The target was a lyase from Nitrosopumilaceae, and the binder a small helical protein of 68 residues. The site posed a mixed chemical problem. One part was a greasy helix rich in phenylalanine and leucine. Beside it ran strands carrying both oily and polar side chains, and around them lay loops offering serine, asparagine and exposed backbone. A binder had to bury oil against oil while still finding partners for the polar groups.

Target sequence: MNGFLFLISLLVLSTGIAYAQPLDQIHSQITSNDDISAVIQLDWNYDELVKKYEIGCVSCIPNTSYFSTETSFNLKNVTAFPNSSYAMLYIIAYDSNDEIIDAKQILVDIKS

Starting binder sequence: DEIEEIIREFRTNPRVAYAFIKLAKAHADDFGEIIEQAEAGMSEEEAMEKFEEFLRKYARELYREALR

Backbone model:
Amino acid sequence: MNGFLFLISLLVLSTGIAYAQPLDQIHSQITSNDDISAVIQLDWNYDELVKKYEIGCVSCIPNTSYFSTETSFNLKNVTAFPNSSYAMLYIIAYDSNDEIIDAKQILVDIKS
Amino acid sequence: DEIEEIIREFRTNPRVAYAFIKLAKAHADDFGEIIEQAEAGMSEEEAMEKFEEFLRKYARELYREALR
């Protein structure tokens, strides 16, 4: 069994069913890439309970967060982890009381 | 035990999922090494062991983030 596919499913990349969550359907599309970095377009479903989103990239340097009230974000200069083809991205959803109501990460192959 | 509960909550508790993301950001070099090793090849058992080792190493920080 492939441990990498196992890690991906452990990090909720393979679940997508059943109970509605604000971030249960994150679409990612690489719109540009080279040997070093990628530009990734992120889109997800609107949820009326969400006041704002925090978006970022764990593998990037620097790995600072961006904030947005929209359900799409164009993330530039995305880099993979060292010696890896994968970048790890995240979106965190906050409600009107600034409480976290969802948080998801995805692994994106940017160097295939 | 404590690590097993954390793993179960990743998909159902938003604060635990949030805390993990912040932990992975803060320790991206340690977490990235796990991704690199898994990409090069490992069994499911090895992957779970590495993931649990990461969580154990930073467990107090993870709980602090989840409770903030």

In the starting model, the binder's F31, I35, M48 and F51 covered oily target residues such as F6, L10, L11 and F81. Y18 and I21 lay on the strand side, near target I92 and Y90. Binder K25 bonded with target N63, S65 and Y90, E39 with target S84 and S85, and R15 formed a salt bridge with target E99.

Each trial applied its mutations to the running best, which was replaced only when a variant ranked better. Structures and rankings alike, whether up, down or unchanged, are computational estimates, not measurements.

**Trial 1: R11Y and E39A**

R to Y at position 11, in a loop, was combined with E to A at position 39, on helix 3. Together they were predicted to be damaging, and the starting design stayed the running best. R11 had only brushed target V12 and T15, whereas Y11 lay against L10, L13 and S14 and bonded to the backbone of L10. At position 39, the glutamate's hydrogen bonds to target S84 and S85 vanished, though A39 still touched F4 and Y86. Alanine has no polar group to offer those serines, which probably hurt, but the pair was not separated.

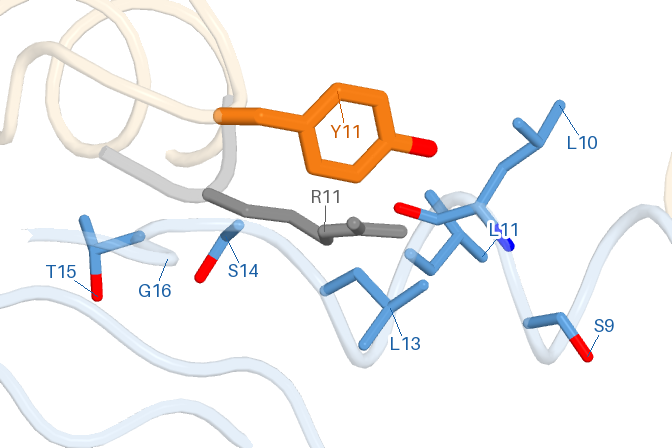
Close-up of R11Y, with the old side chain in gray, the new one in orange and target residues, including L10, L13 and S14, in blue. Only one of the repeated predictions is pictured each time, with dashes for its possible hydrogen bonds; the text counts only contacts that most of the models share.

**Trial 2: E9Q and F51I**

E to Q at position 9, on helix 1, came with F to I at position 51, on helix 4. The pair ranked better and became the new running best. Position 9 had no steady target contact before or after. F51 had covered target L7, L10 and L11, while I51 kept only L7. Nearby, binder F10 settled against target L10 and A47 against target F6. Isoleucine is smaller but still oily, so it may have suited this patch while leaving room for its neighbors. The direct contacts alone do not explain the gain.

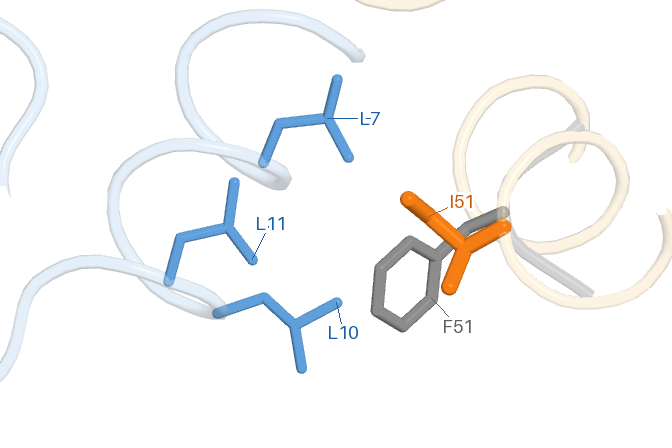
Close-up of F51I beside target L7, L10 and L11.

**Trial 3: K25A and E36V**

K to A at position 25, on helix 2, was paired with E to V at position 36, on helix 3. The pair was predicted to be tolerated, ranking about level, so it was not carried forward. K25's side chain had bonded with target N63, S65 and Y90. A25 lost those bonds, keeping its contact with V58 and the bond from its own backbone to N63. V36 still touched target N83 and added S84. Losing that many polar contacts without a clear penalty was surprising; a benefit from V36 may have offset the loss, but the trial cannot show it.

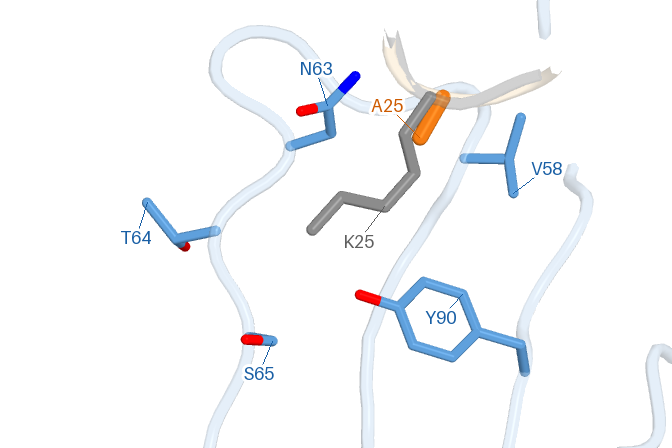
Close-up of K25A near target V58, N63, S65 and Y90.

**Trial 4: I7V, K25R and A28P**

This trial joined I to V at position 7, on helix 1, K to R at position 25 and A to P at position 28, on helix 3. Predicted affinity was lower, and the running best stood. V7 still lay against target L10. R25 gained a salt bridge with target E54 and kept hydrogen bonds to N63, S65 and Y90, but gave up its contact with V58. P28 only grazed the target, as A28 had. Binder R11 also came away from target L13. On contacts alone the arginine looked at least as good as the lysine, so they do not explain the drop.

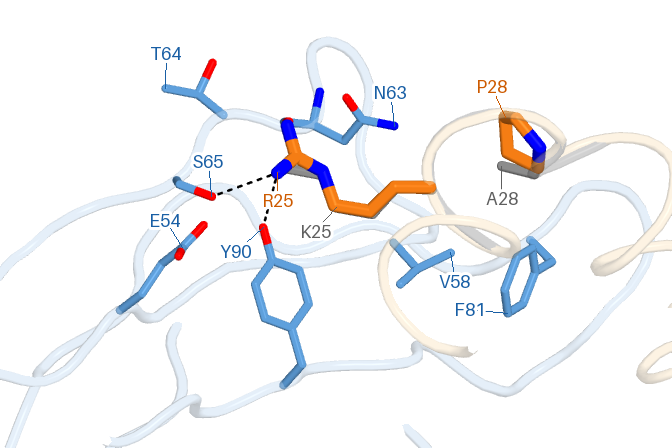
Close-up of K25R and A28P near target E54, V58, N63, S65, F81 and Y90.

**Trial 5: P14H, F20A and E39K**

P to H at position 14 and F to A at position 20, both on helix 2, were joined by E to K at position 39. The set was predicted to be strongly damaging and was dropped. H14 kept its neighbors, target I100, I101 and D102, and added a hydrogen bond to the backbone of I100. A20 lost the contact F20 had made with target L11, and K39 lost everything E39 had held, including S84 and S85. The whole binder shifted in the model. Shrinking an oily side chain and reversing a charge were both plausible causes, and the trial does not divide the blame.

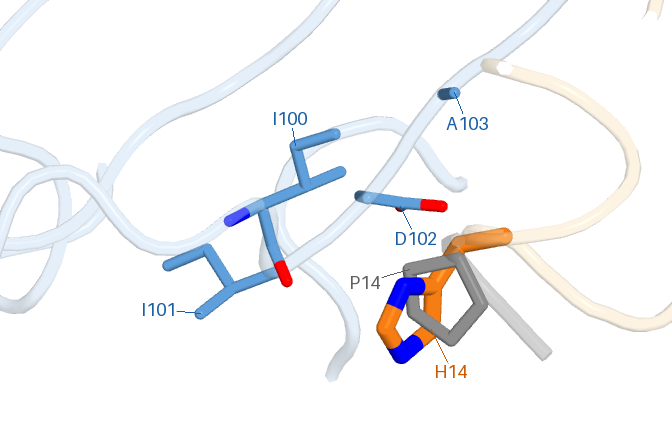
Close-up of P14H near target I100, I101, D102 and A103.

**Trial 6: K25R and A28P**

K to R at position 25 and A to P at position 28 returned, this time without a change at position 7. The pair ranked worse, leaving the running best in place. R25 again reached target E54 and held its bonds to N63, S65 and Y90, again without touching V58. P28 remained at the edge of the contact. The loss in trial 4 therefore did not require I7V. Which of the two remaining mutations mattered stayed open, and the contacts offered no clear reason.

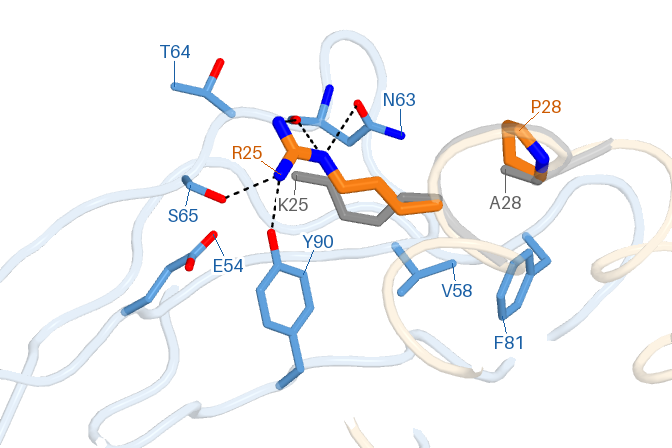
Close-up of K25R and A28P, without I7V, near target E54, N63, S65, F81 and Y90.

**Trial 7: F31Y and E44I**

F to Y at position 31, on helix 3, was combined with E to I at position 44, on helix 4. The combination was predicted to be damaging and was not kept. Y31 held on to target F81 and M88, added V58 and formed a hydrogen bond to Q105. I44 left target F6, which E44 had touched, and lay against N2 instead. Binder I35 lost L107, and M42 lost its side-chain packing with G3. An oily isoleucine beside a polar asparagine is a poor match and may have contributed, but F31Y was not tried alone.

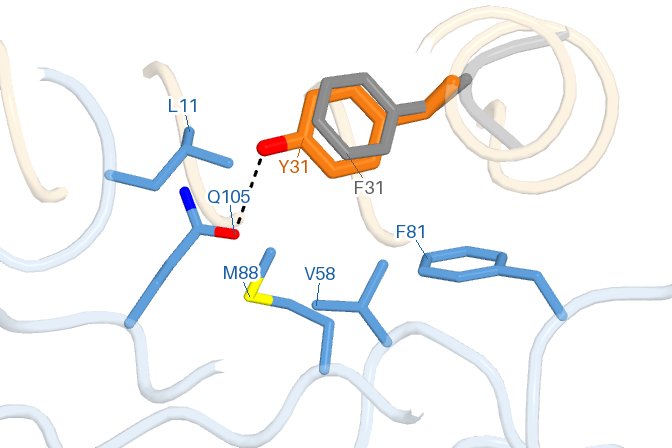
Close-up of F31Y near target V58, F81, M88 and Q105.

**Trial 8: I34W and E39D**

I to W at position 34, on helix 3, accompanied E to D at position 39. Together they ranked far worse, so the running best was unchanged. I34 had only grazed target L7, and W34 made no steady contact. D39 lost the bonds to target S84 and S85 and merely brushed N2. Aspartate keeps glutamate's negative charge but is shorter, so reach may matter here as well as charge. The bulky tryptophan could equally have caused the trouble.

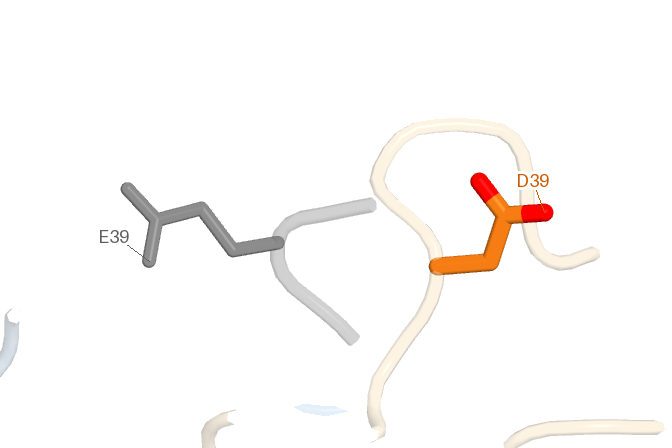
Close-up of E39D, with the old binder laid onto the new pose and no target residue close enough to be drawn.

**Trial 9: I21A and A47V**

I to A at position 21, on helix 2, was made with A to V at position 47, on helix 4. Predicted affinity was much lower, and neither mutation was carried forward. I21 had filled a space among target Y90, I92, A103 and Q105; A21 reached only Y90. V47 moved from target G3, F6 and L7 to F81 and Y86 as the binder shifted. The smaller alanine probably left oily surface uncovered, though the bulkier V47 may also have forced the shift.

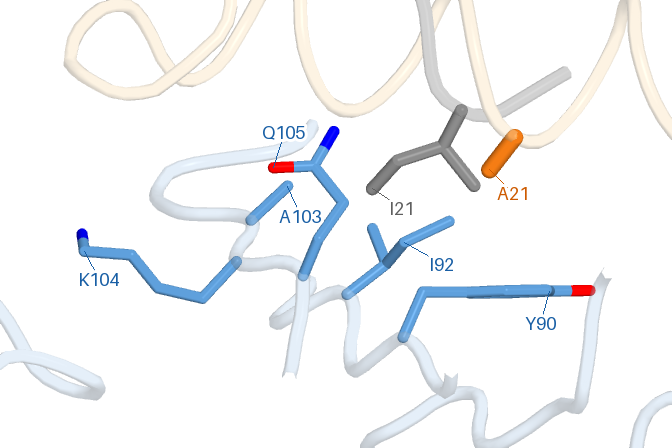
Close-up of I21A near target Y90, I92, A103 and Q105.

**Trial 10: F10L, E36A and E65L**

F to L at position 10, on helix 1, came with E to A at position 36 and E to L at position 65, on helix 4. The set was predicted to be advantageous and became the new running best. L10 on the binder lost the contact F10 had made with target L10 and only skimmed target L11. A36 stayed against target N83, and position 65 touched nothing before or after. E36 had formed no salt bridge or hydrogen bond, so removing its charge probably cost little. The contacts do not otherwise account for the gain, which belongs to the set.

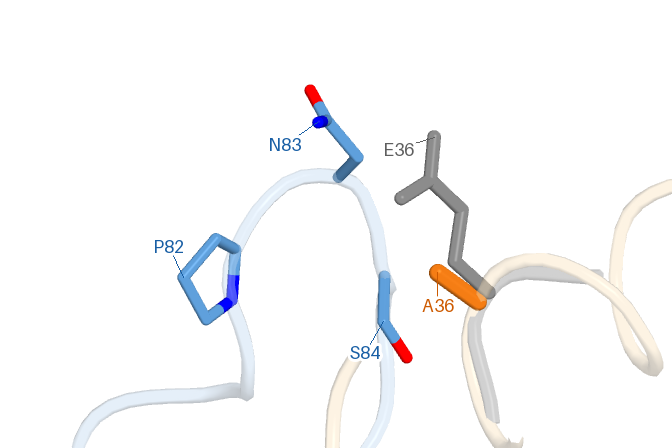
Close-up of E36A near target P82, N83 and S84.

**Trial 11: A17G and L67R**

A to G at position 17, on helix 2, was paired with L to R at position 67, on helix 4. This pair ranked better and replaced the running best. G17 only just reached target A103, which A17 had pressed against, and position 67 had no steady contact either way. The visible changes were in the loop: binder R11 bonded through its side chain to the backbone of target L13 and through its own backbone to K104, while T12's backbone bonded to Q21. Glycine's small size may have let the loop settle closer, but L67R was not separated from it.

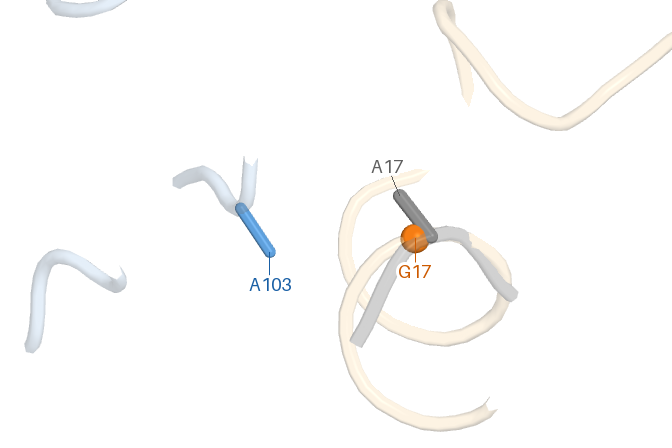
Close-up of A17G beside target A103.

**Trial 12: F31L and M48F**

F to L at position 31 was combined with M to F at position 48, on helix 4. The outcome was neutral, with no meaningful change in rank, and the running best was retained. L31 kept target M88 but lost F81. F48 lay against target F6, just as M48 had. Elsewhere, R15's salt bridge with target E99 disappeared. Both replacements were oily, which may be why the pair was tolerated.

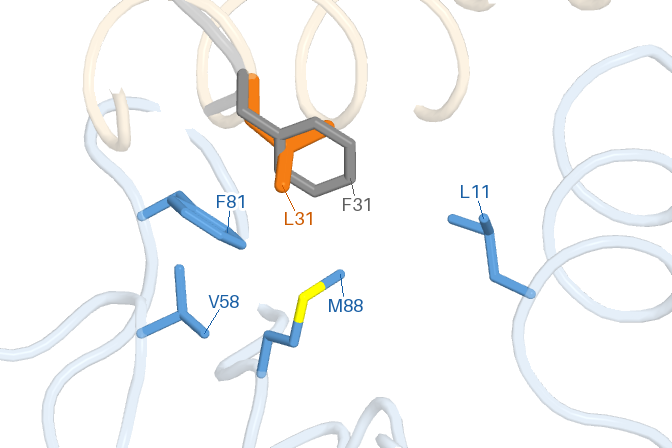
Close-up of F31L near target L11, V58, F81 and M88.

**Trial 13: R11Y and F31Q**

R to Y at position 11 was tried alongside F to Q at position 31. The pair was predicted to be severely damaging and was set aside. Y11 touched target K104 but lost R11's bond to the backbone of L13 and its own backbone's bond to K104. Q31 still lay between target F81 and M88, yet the binder shifted. Glutamine's polar group is a poor match for those oily neighbors, a likely part of the problem, though R11Y may have added to it.

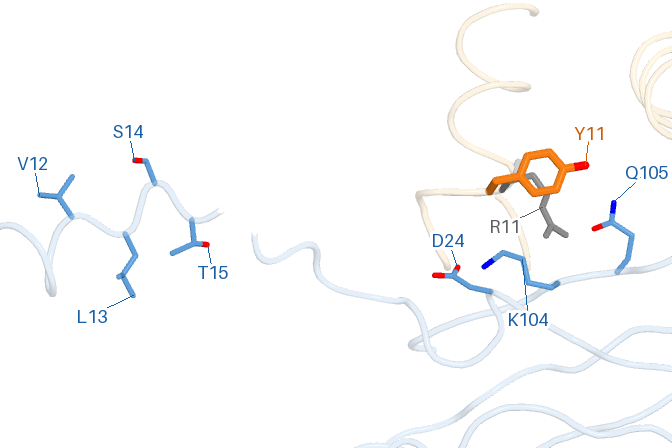
Close-up of R11Y near target L13, S14, K104 and Q105.

**Trial 14: G32A and S43N**

G to A at position 32, on helix 3, was joined by S to N at position 43, in a loop. Predicted affinity was essentially unchanged, so the running best stayed. A32 gained firmer contact with target F81, which G32 had only grazed. N43 stayed at the fringe near target G3, as S43 had. The added methyl group was small, and the contact it gained probably was too.

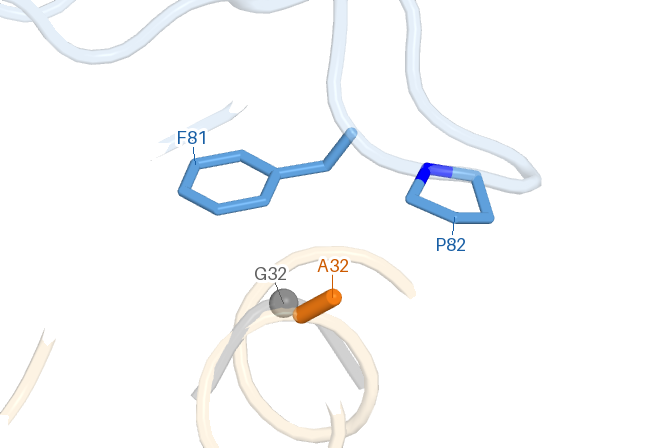
Close-up of G32A near target F81 and P82.

**Trial 15: A24L and K25R**

A to L at position 24, on helix 2, was made with K to R at position 25. The pair ranked worse and was not adopted. L24 pressed against target V58, which A24 had only brushed. R25 again formed the salt bridge with target E54, but its backbone bond to N63 was lost. Farther away, binder I7 left target L10 and R11 lost its hold on L13. The larger leucine may have crowded the helix, but K25R had also been present in earlier losses, so the cause is unresolved.

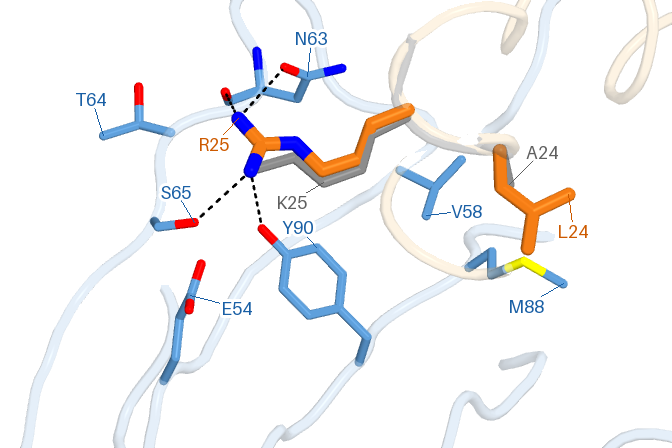
Close-up of A24L and K25R near target E54, V58, N63, S65 and Y90.

**Trial 16: Y18M and A38E**

Y to M at position 18, on helix 2, accompanied A to E at position 38, on helix 3. Together they were predicted to be highly damaging, and the running best held. M18 touched the same target residues as Y18, I92 and I100. A38 had fitted against target F4 and L7; E38 instead lay against F6 and bonded to its backbone. Placing a charge among these oily side chains was probably costly, despite the new bond. R11's contacts with target L13 and K104 were also lost.

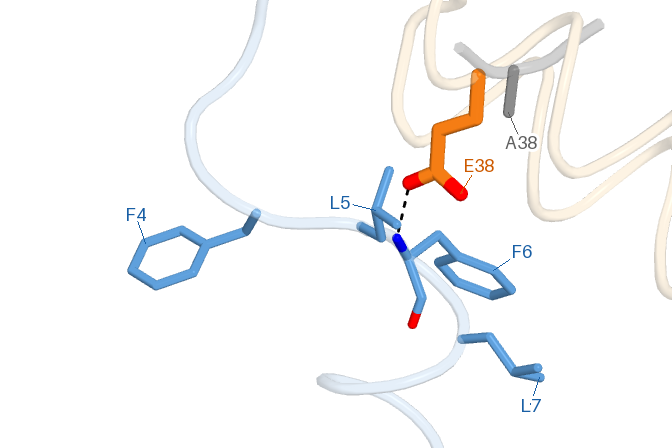
Close-up of A38E near target F4, F6 and L7.

**Trial 17: P14V, Y18M and M42E**

P to V at position 14, Y to M at position 18 and M to E at position 42, in a loop, were applied together. The set ranked far worse and was rejected. V14 kept target I100 and D102 but lost I101. M18 again matched Y18's contacts. E42 lost the backbone-to-backbone bond that M42 had shared with target G3. Methionine lacks tyrosine's aromatic ring, which may matter at position 18, but both trials of Y18M carried other mutations.

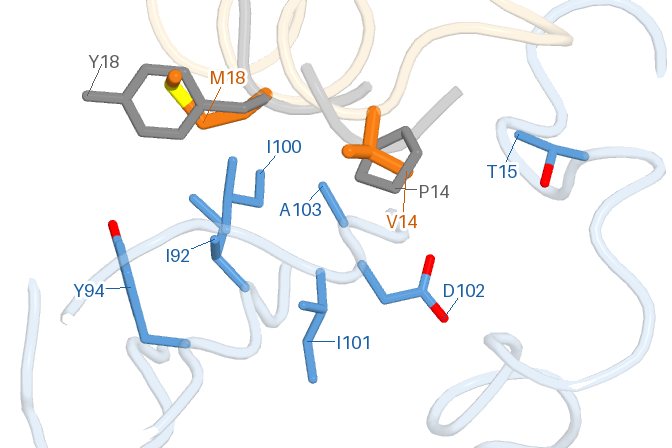
Close-up of P14V and Y18M near target I92, I100, I101 and D102.

**The best design and what this target wants**

The overall best was the design from trial 11, carrying E9Q, F10L, A17G, E36A, F51I, E65L and L67R. It ranked far better than the start, and its predicted interface was modelled with confidence.

Final binder sequence: DEIEEIIRQLRTNPRVGYAFIKLAKAHADDFGEIIAQAEAGMSEEEAMEKIEEFLRKYARELYRLARR

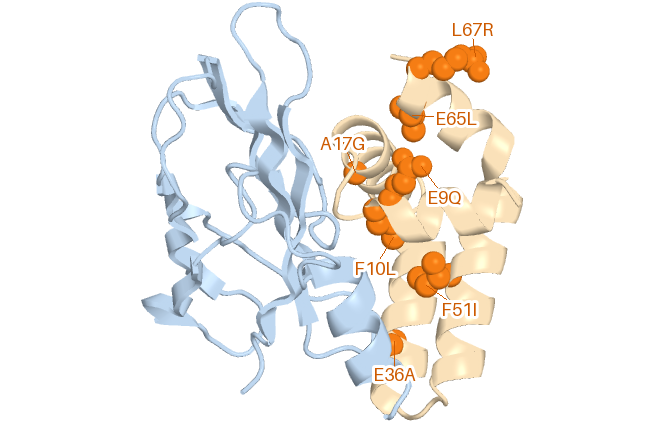
The whole final complex, with the target in pale blue, the binder in pale orange and the side chains that differ from the start as orange spheres.

The predictions favor a binder that matches the site's oily and polar parts separately. Against the target's greasy helix, they favor small or medium oily side chains: alanine at positions 38 and 47, and isoleucine at 51. A charge at 38 is best avoided, and so, more tentatively, is extra bulk at 47. At position 31, beside target F81 and M88, phenylalanine remains the safest choice. Leucine was tolerated there, while the polar alternatives came with losses.

On the strand side, the predictions favor isoleucine at position 21, where its size fills the space near target Y90 and I92, and tyrosine at 18. They also favor keeping phenylalanine at 20, though its only replacement was tried in company.

For the polar loops, glutamate at position 39 is the most consistent lesson. Alanine, lysine and aspartate each lost the bonds to target S84 and S85, and every set containing them ranked worse. Lysine at 25 looks preferable to arginine, whose extra salt bridge never came with a gain, yet alanine was tolerated there alongside E36V. Arginine at 11 is favored over tyrosine, with the same caution about partners.

Position 36 does not appear to need a charge, and glycine at 17 belongs to the best design. Because every trial combined mutations, these remain preferences to check one at a time. The contacts themselves were an imperfect guide: several variants gained a bond and still ranked worse.